The target is a DUF1492 domain-containing protein from a Clostridiales bacterium.

Target sequence: MNARDLLESYGDLLDKSALLARETAMCKRHMQQDAANAAHWQRKATRNLAERKRLQTQIGRRQKQLNYLLAHLPDEAQRQVLTLRYISLMSYAQISDALHFSERHIYRLHLRGVRALDALLA

Starting nanobody (VHH), numbered sequentially along the chain: QVQLQESGGGLVEAGGSLRLSCLGSGLTLSDYLMGWFRQAPGKEREFVASISVGGSVTNYADSVKGRFTISRDNAKNTVYLQMSSLKPEDTAVYYCAGFSTGGRSVWGQGTQVTVSS

Modelled complex:
Amino acid sequence: MNARDLLESYGDLLDKSALLARETAMCKRHMQQDAANAAHWQRKATRNLAERKRLQTQIGRRQKQLNYLLAHLPDEAQRQVLTLRYISLMSYAQISDALHFSERHIYRLHLRGVRALDALLA
Amino acid sequence: QVQLQESGGGLVEAGGSLRLSCLGSGLTLSDYLMGWFRQAPGKEREFVASISVGGSVTNYADSVKGRFTISRDNAKNTVYLQMSSLKPEDTAVYYCAGFSTGGRSVWGQGTQVTVSS
Repeated sequence: MNARDLLESYGDLLDKSALLARETAMCKRHMQQDAANAAHWQRKATRNLAERKRLQTQIGRRQKQLNYLLAHLPDEAQRQVLTLRYISLMSYAQISDALHFSERHIYRLHLRGVRALDALLA
Repeated sequence: QVQLQESGGGLVEAGGSLRLSCLGSGLTLSDYLMGWFRQAPGKEREFVASISVGGSVTNYADSVKGRFTISRDNAKNTVYLQMSSLKPEDTAVYYCAGFSTGGRSVWGQGTQVTVSS
């Protein structure tokens, strides 16, 4: 897995967890509104909660992995940009506003940071 | 009027603790990713900590991990930064910021933290 795939996977895991949470809430509403099928909805909600719990473990492990790798980047600006982009999930515009760098400079730091992480993973 | 108001800054001895608060008025902080940033004299503004909209995901700059804790209390519309084991290099103006999915950001005016040796 290259650096970009690893960095993007954290947000993907969070998206999946959010989807399961929405589905679980839907199942619980159906349990209240559809007494004839309450057991069906309860089983589905229970399965989703179990899957979300496993996913939360994966999310925690991935965040620790990313933080460990980012801590080995020597360039502080590259570390900040990648951390804000991929762990805090801020947009380039938000990062630009926060750090007072142009979006063009953020893009350059991002590109160089990803290349440096690829070198660490090689 | 949309405002973030930081409080809790001040002078503290090295090894000490402070708790910064960020109160939202005119906006609902639970709709925002919230962060703390700091800027020391002559230095660039840097990231300190962030907390997700739902409050389940926190992130910290390497320089503060294990010493600082970000939290939110949505009922009080407030975000906190608990700082412990403070060092002189933590001396800075600390800013609270909120980031919405629409790309807007909101900033407080900052609170001074000074750590004496």

None of these binders was made or tested; all structures and binding effects are computed predictions.

Does N59Y/S100Q make the starting nanobody, our first reference, a weaker binder of the target?

Prediction: Yes, much weaker. In the reference, N59 in CDR2 rests against target I87, and the backbone of S100 in CDR3 hydrogen-bonds to target Q94. The variant has no reliable bound arrangement. Both replacements add bulk and might crowd the interface, but their effects cannot be separated here.

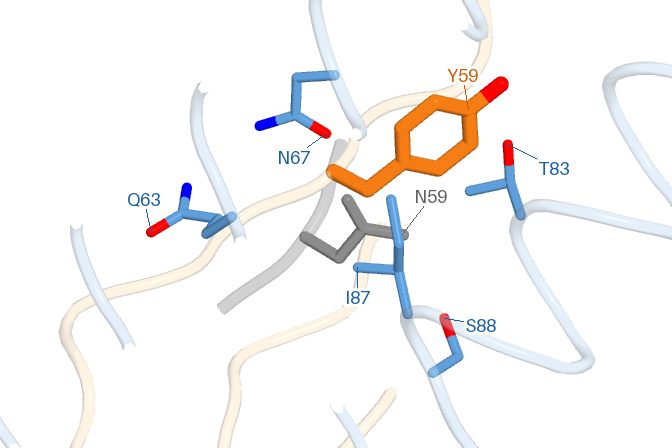
N59Y near target Q63, N67, T83, I87 and S88, with the old side chain in gray, the new one in orange and target residues in blue. Each close-up shows one of several predicted models, with close polar atoms joined by dashes; the text counts only contacts that most of the models share.

If you tried S50Q in the binder, what outcome would you anticipate?

Prediction: A decline in binding. The short hydroxyl side chain of S50, in CDR2, hydrogen-bonds to target S88, whereas the variant cannot be placed on the target with confidence. Glutamine also forms hydrogen bonds, but it may be too long for this gap.

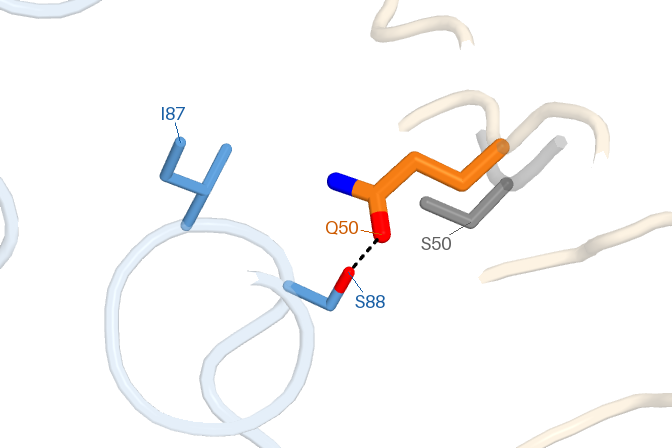
S50Q beside target I87 and S88.

Would the S100A variant outcompete the reference for the target?

Prediction: Yes, plausibly it would. The hydrogen bond to target Q94 comes from the backbone, so it survives removal of the hydroxyl. Binder G103 gains a backbone bond to Q94 and F37 meets target L84, while F99 loses touch with target A98. Alanine may help the loop settle against Q94. This variant becomes the reference.

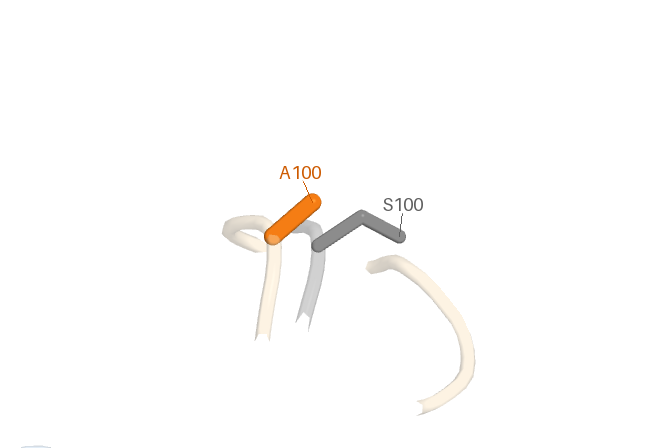
S100A, with no target residue near enough to be drawn.

Does T101G weaken the binder's hold on the target?

Prediction: Yes, it weakens it. Neither residue at this CDR3 position makes lasting contact with the target. The backbone bond to target Q94 shifts from binder G103 to R104, and F37 leaves target L84. Glycine allows more backbone conformations, so the cost may come from a looser loop. The reference keeps T101.

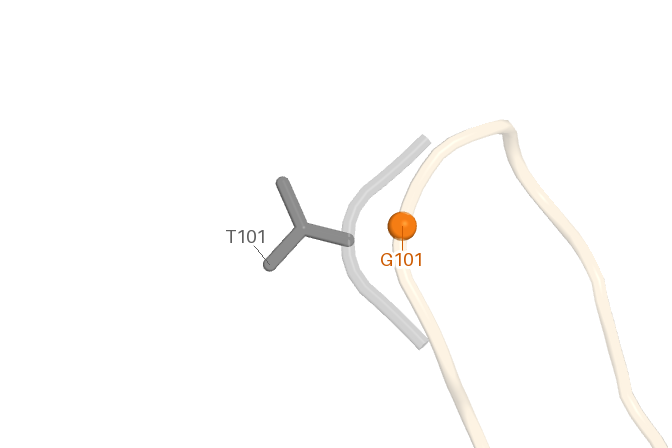
T101G, with no target residue within drawing range.

What would you expect for binding from V57L/N59Y?

Prediction: A large decline. In CDR2, V57 only grazes target Y10 and Q63, while N59 lies against target I87. With both enlarged, no dependable binding geometry emerges. N59Y has now appeared in two much poorer variants, which makes it a suspect, although neither isolates it.

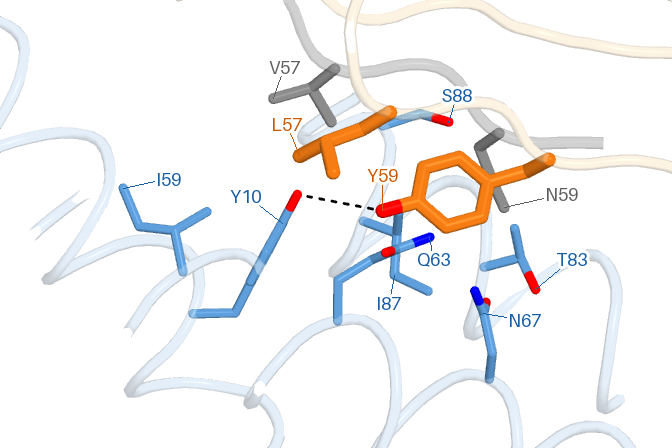
V57L/N59Y among target Y10, I59, Q63, N67, T83, I87 and S88.

Would V57P/F99I beat the reference in a contest for the target?

Prediction: No, it would plausibly lose by a wide margin. Proline trades valine's glancing contacts for packing against target L14 and I59. In CDR3, isoleucine touches target M90 and Q94 as F99 did, but binder S105 loses its hydrogen bond to target D97. Proline could strain CDR2, or isoleucine could be a poor substitute for a flat ring; either replacement might be responsible.

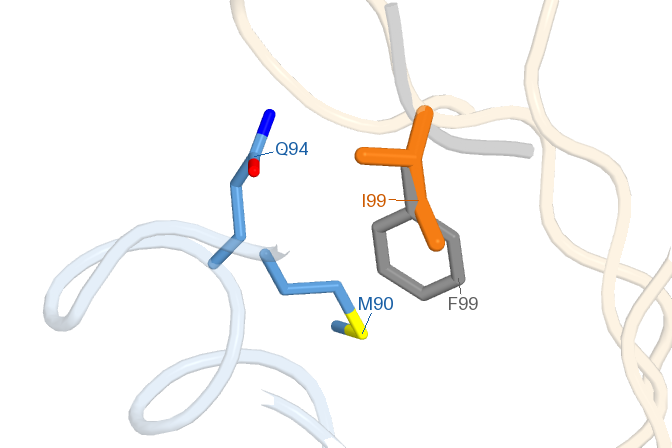
The F99I replacement beside target M90 and Q94.

Is the nanobody a weaker binder with A100Q?

Prediction: Yes, weaker. The backbone bond to target Q94 persists, so the contacts do not explain the loss. Alanine has now outperformed both serine and glutamine, suggesting that this position suits a small, nonpolar side chain. A100 stays.

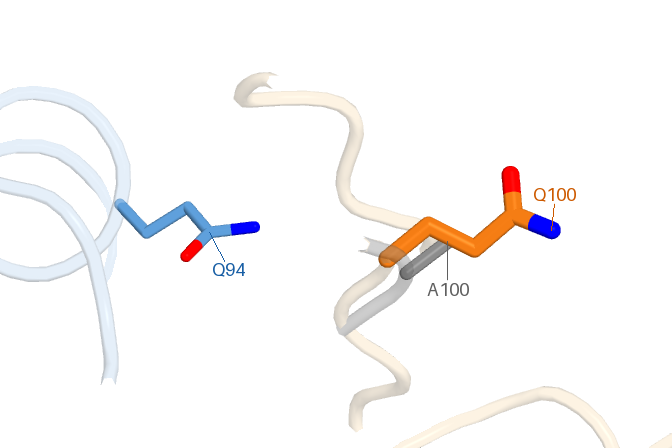
A100Q next to target Q94.

If you introduced S105G, how would binding respond?

Prediction: Essentially no change. S105 in CDR3 hydrogen-bonds to target D97, and glycine does so through its backbone. Binder N59 gains a bond to target S88 and W107 packs against D97, while F37 loses target L84. The serine hydroxyl seems dispensable when the backbone can stand in. With no clear gain, the reference is unchanged.

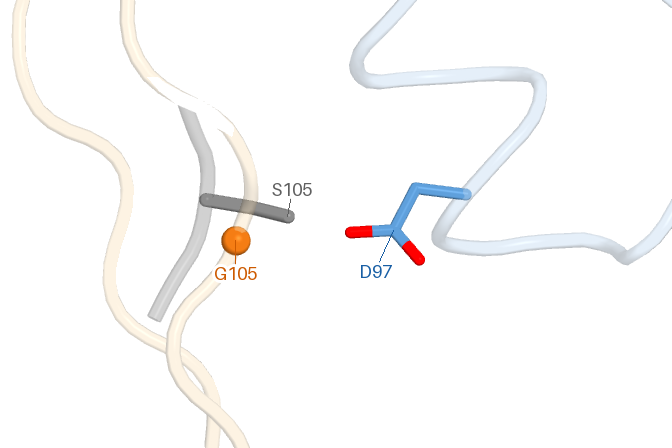
S105G next to target D97.

Would the F99H variant win the target from the reference?

Prediction: No, it would plausibly lose heavily. F99 lies against target M90 and Q94. With histidine, the binder adopts a different pose, in which the new ring contacts target Y68 and H72 and hydrogen-bonds to the latter. A smaller, polar ring probably suits the methionine surface poorly, and the new contacts evidently do not compensate.

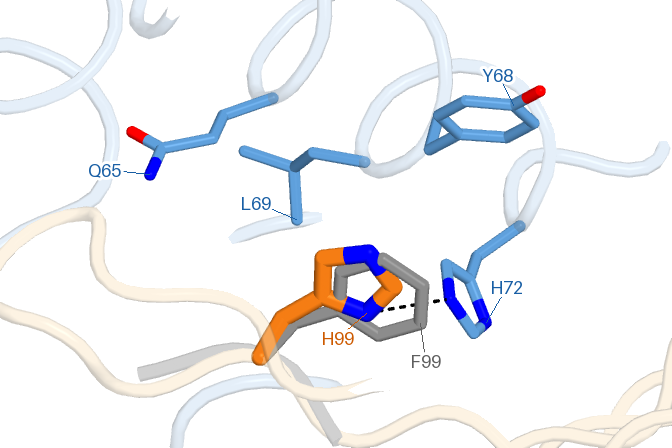
F99H with target Q65, Y68, L69 and H72, the reference binder being overlaid on the variant's pose.

Does S50Y make this a weaker binder?

Prediction: Yes, far weaker. The reference has the hydrogen bond from S50 to target S88; the variant has no trustworthy pose. Tyrosine retains a hydroxyl but carries it beyond a large ring. As with glutamine, the likely problem is lack of room.

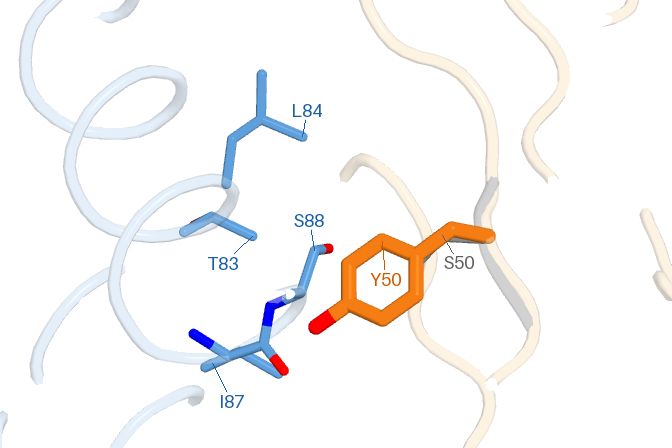
S50Y overlaid on the reference pose, near target T83, L84, I87 and S88.

What effect on binding would you anticipate from N59R?

Prediction: A steep decline. Asparagine fits against target I87, whereas arginine leaves the placement of the binder uncertain. This single replacement shows that position 59 is sensitive in its own right. A long, charged side chain is probably hard to accommodate against that nonpolar neighbor.

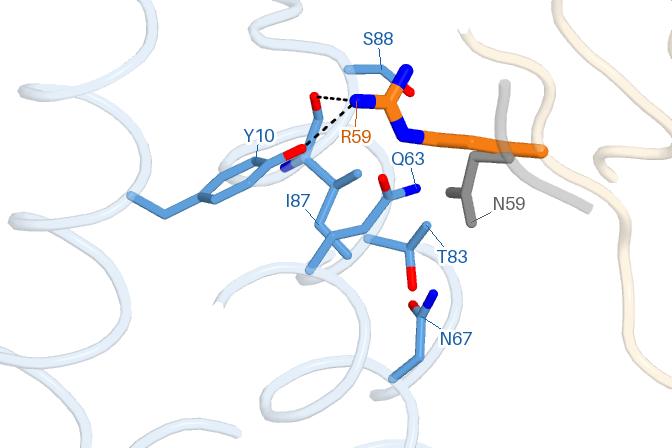
N59R among target Y10, Q63, N67, T83, I87 and S88.

Would G103K/S105T compete better for the target than the reference does?

Prediction: No, plausibly it would lose. Threonine preserves the hydrogen bond to target D97, but lysine lacks glycine's backbone bond to target Q94 and finds no steady partner. In the framework, F37 loses target L84 and R45 loses its bond to the backbone of target A98. Either removing glycine or adding a branched side chain could reshape CDR3, so the cause remains open.

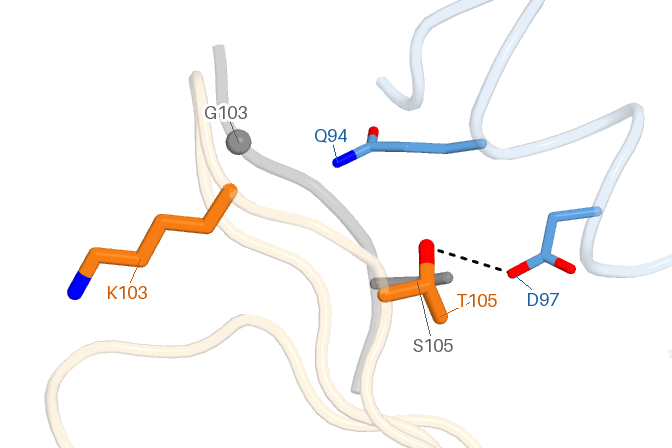
G103K/S105T near target Q94 and D97.

Does N59I reduce the binder's affinity?

Prediction: Yes, sharply. Isoleucine extends asparagine's contact with target I87 to T83 and S88, while binder F37 loses target L84. Broader packing need not be better packing: T83 and S88 carry hydroxyls, and a hydrocarbon side chain may cover them without offering a hydrogen bond. Together with arginine, this suggests that the position needs both compactness and polarity.

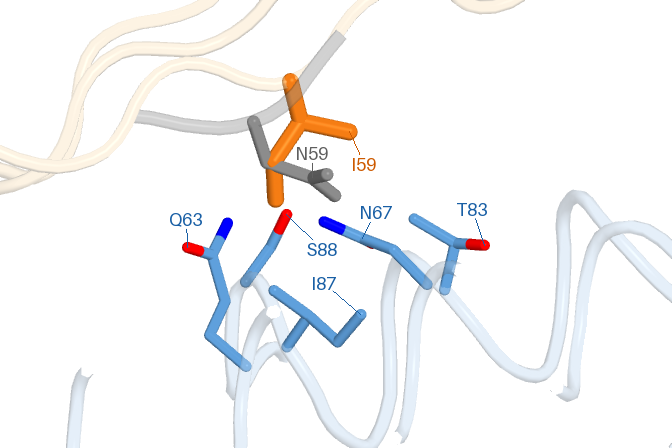
N59I among target Q63, N67, T83, I87 and S88.

If you tried S105N, what would you expect to happen to binding?

Prediction: An improvement. Asparagine keeps the hydrogen bond to target D97, and the contact changes occur elsewhere. Binder L33 in CDR1 reaches target M90, and N59 hydrogen-bonds to the side chain and backbone of target T83. Meanwhile A100 and G103 lose their bonds to target Q94, and F37 leaves target L84, so these contacts are apparently not essential. The amide may hold D97 while allowing a better overall seating. S105N joins S100A in the reference.

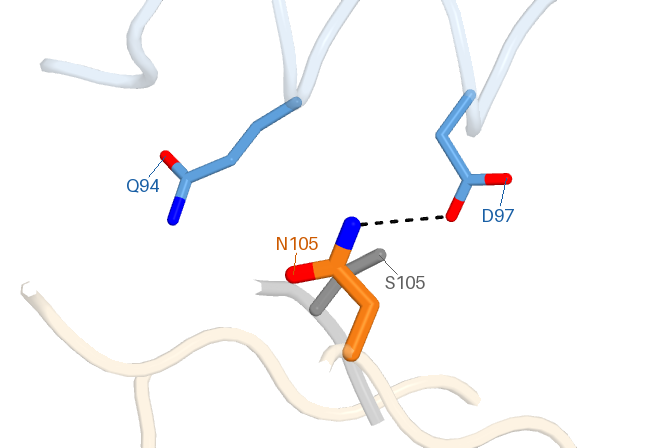
S105N near target Q94 and D97.

Would the T58L/G102R variant outcompete this reference?

Prediction: Yes, it plausibly would. In CDR2, leucine retains threonine's backbone hydrogen bond to target Q63. In CDR3, neither glycine nor arginine at 102 touches the target consistently, but A100 recovers its backbone bond to target Q94. The benefit may lie in loop conformation, though the contacts explain little and neither replacement can claim it alone. Both are carried forward.

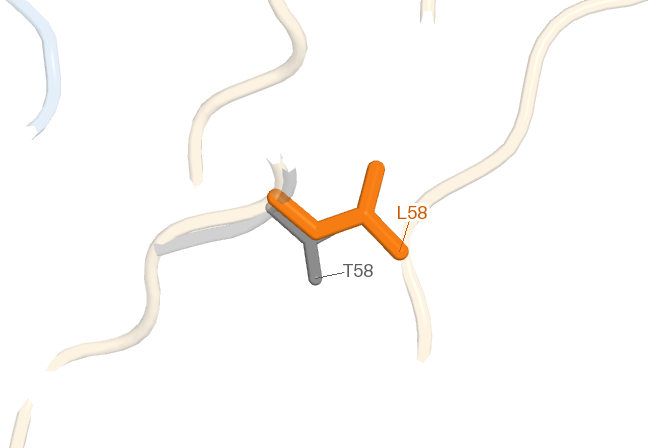
The T58L replacement, with no target residue close enough to be shown.

Is binding weaker after F99L?

Prediction: Yes, much weaker. In the current reference, F99 covers target M90, Q94 and A98, while the leucine variant yields no convincing complex. Leucine is hydrophobic but not aromatic, and histidine was aromatic but polar. The site therefore seems to want a broad, nonpolar ring, which also fits the result for the pair containing isoleucine.

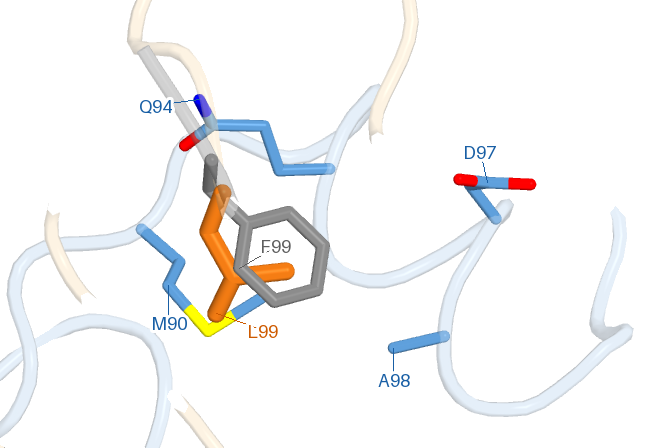
F99L overlaid on the reference pose, near target M90, Q94, D97 and A98.

What outcome for binding would you anticipate with S50R?

Prediction: A large decline. In place of serine's hydrogen bond to target S88, there is no well-defined complex. Glutamine, tyrosine and arginine differ in chemistry, yet all are larger than serine and all fare worse, pointing to size as the shared problem. The reference keeps S50.

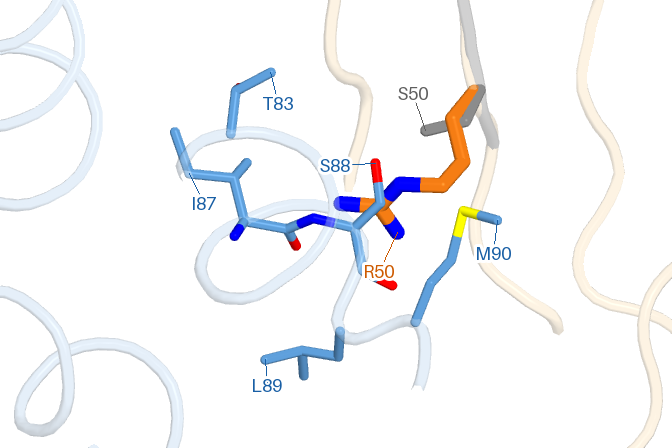
S50R overlaid on the reference pose, near target T83, I87, S88, L89 and M90.

The best design overall carries T58L/S100A/G102R/S105N. It is predicted to bind far better than the starting nanobody, with a confidently modelled interface.

Final sequence: QVQLQESGGGLVEAGGSLRLSCLGSGLTLSDYLMGWFRQAPGKEREFVASISVGGSVLNYADSVKGRFTISRDNAKNTVYLQMSSLKPEDTAVYYCAGFATRGRNVWGQGTQVTVSS

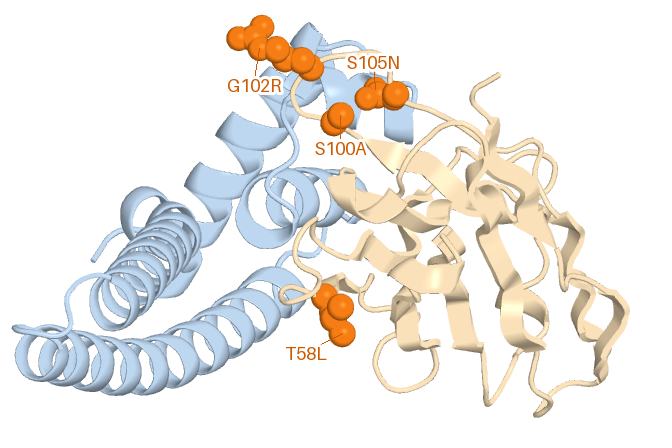
The whole final complex, with the target in pale blue, the binder in pale orange and side chains that differ from the start as orange spheres.

For this target, the predictions favor a close fit at binder positions 50, 59 and 99. Position 50 wants a small hydrogen-bonding side chain, serine, facing target S88. Position 59 wants a compact amide, asparagine, which can lie against target I87 while bonding to T83 and S88. Position 99 wants phenylalanine, spread across target M90, Q94 and A98. Elsewhere in CDR3, they favor alanine at 100, whose backbone meets target Q94, and asparagine at 105, facing target D97. L58 and R102 are supported only as a pair.

The modelled interface also relies on residues that were never varied. Binder L33 packs against target S88 and M90, and in the framework F37 meets target A98 and L99, F47 meets T83 and L84, and W107 meets D97 and A98. Binder R45 hydrogen-bonds to target H100 and the backbone just before it, while D62 forms a salt bridge with target R79. Binder E46 remains close to the like-charged target E76, and relieving that possible repulsion is untested.

The predictions argue against bulk at binder position 50, a long charged or purely nonpolar side chain at 59, an aliphatic or polar substitute for F99, glutamine at 100 and glycine at 101. They favor keeping the closely fitting side chains and refining the loops around them.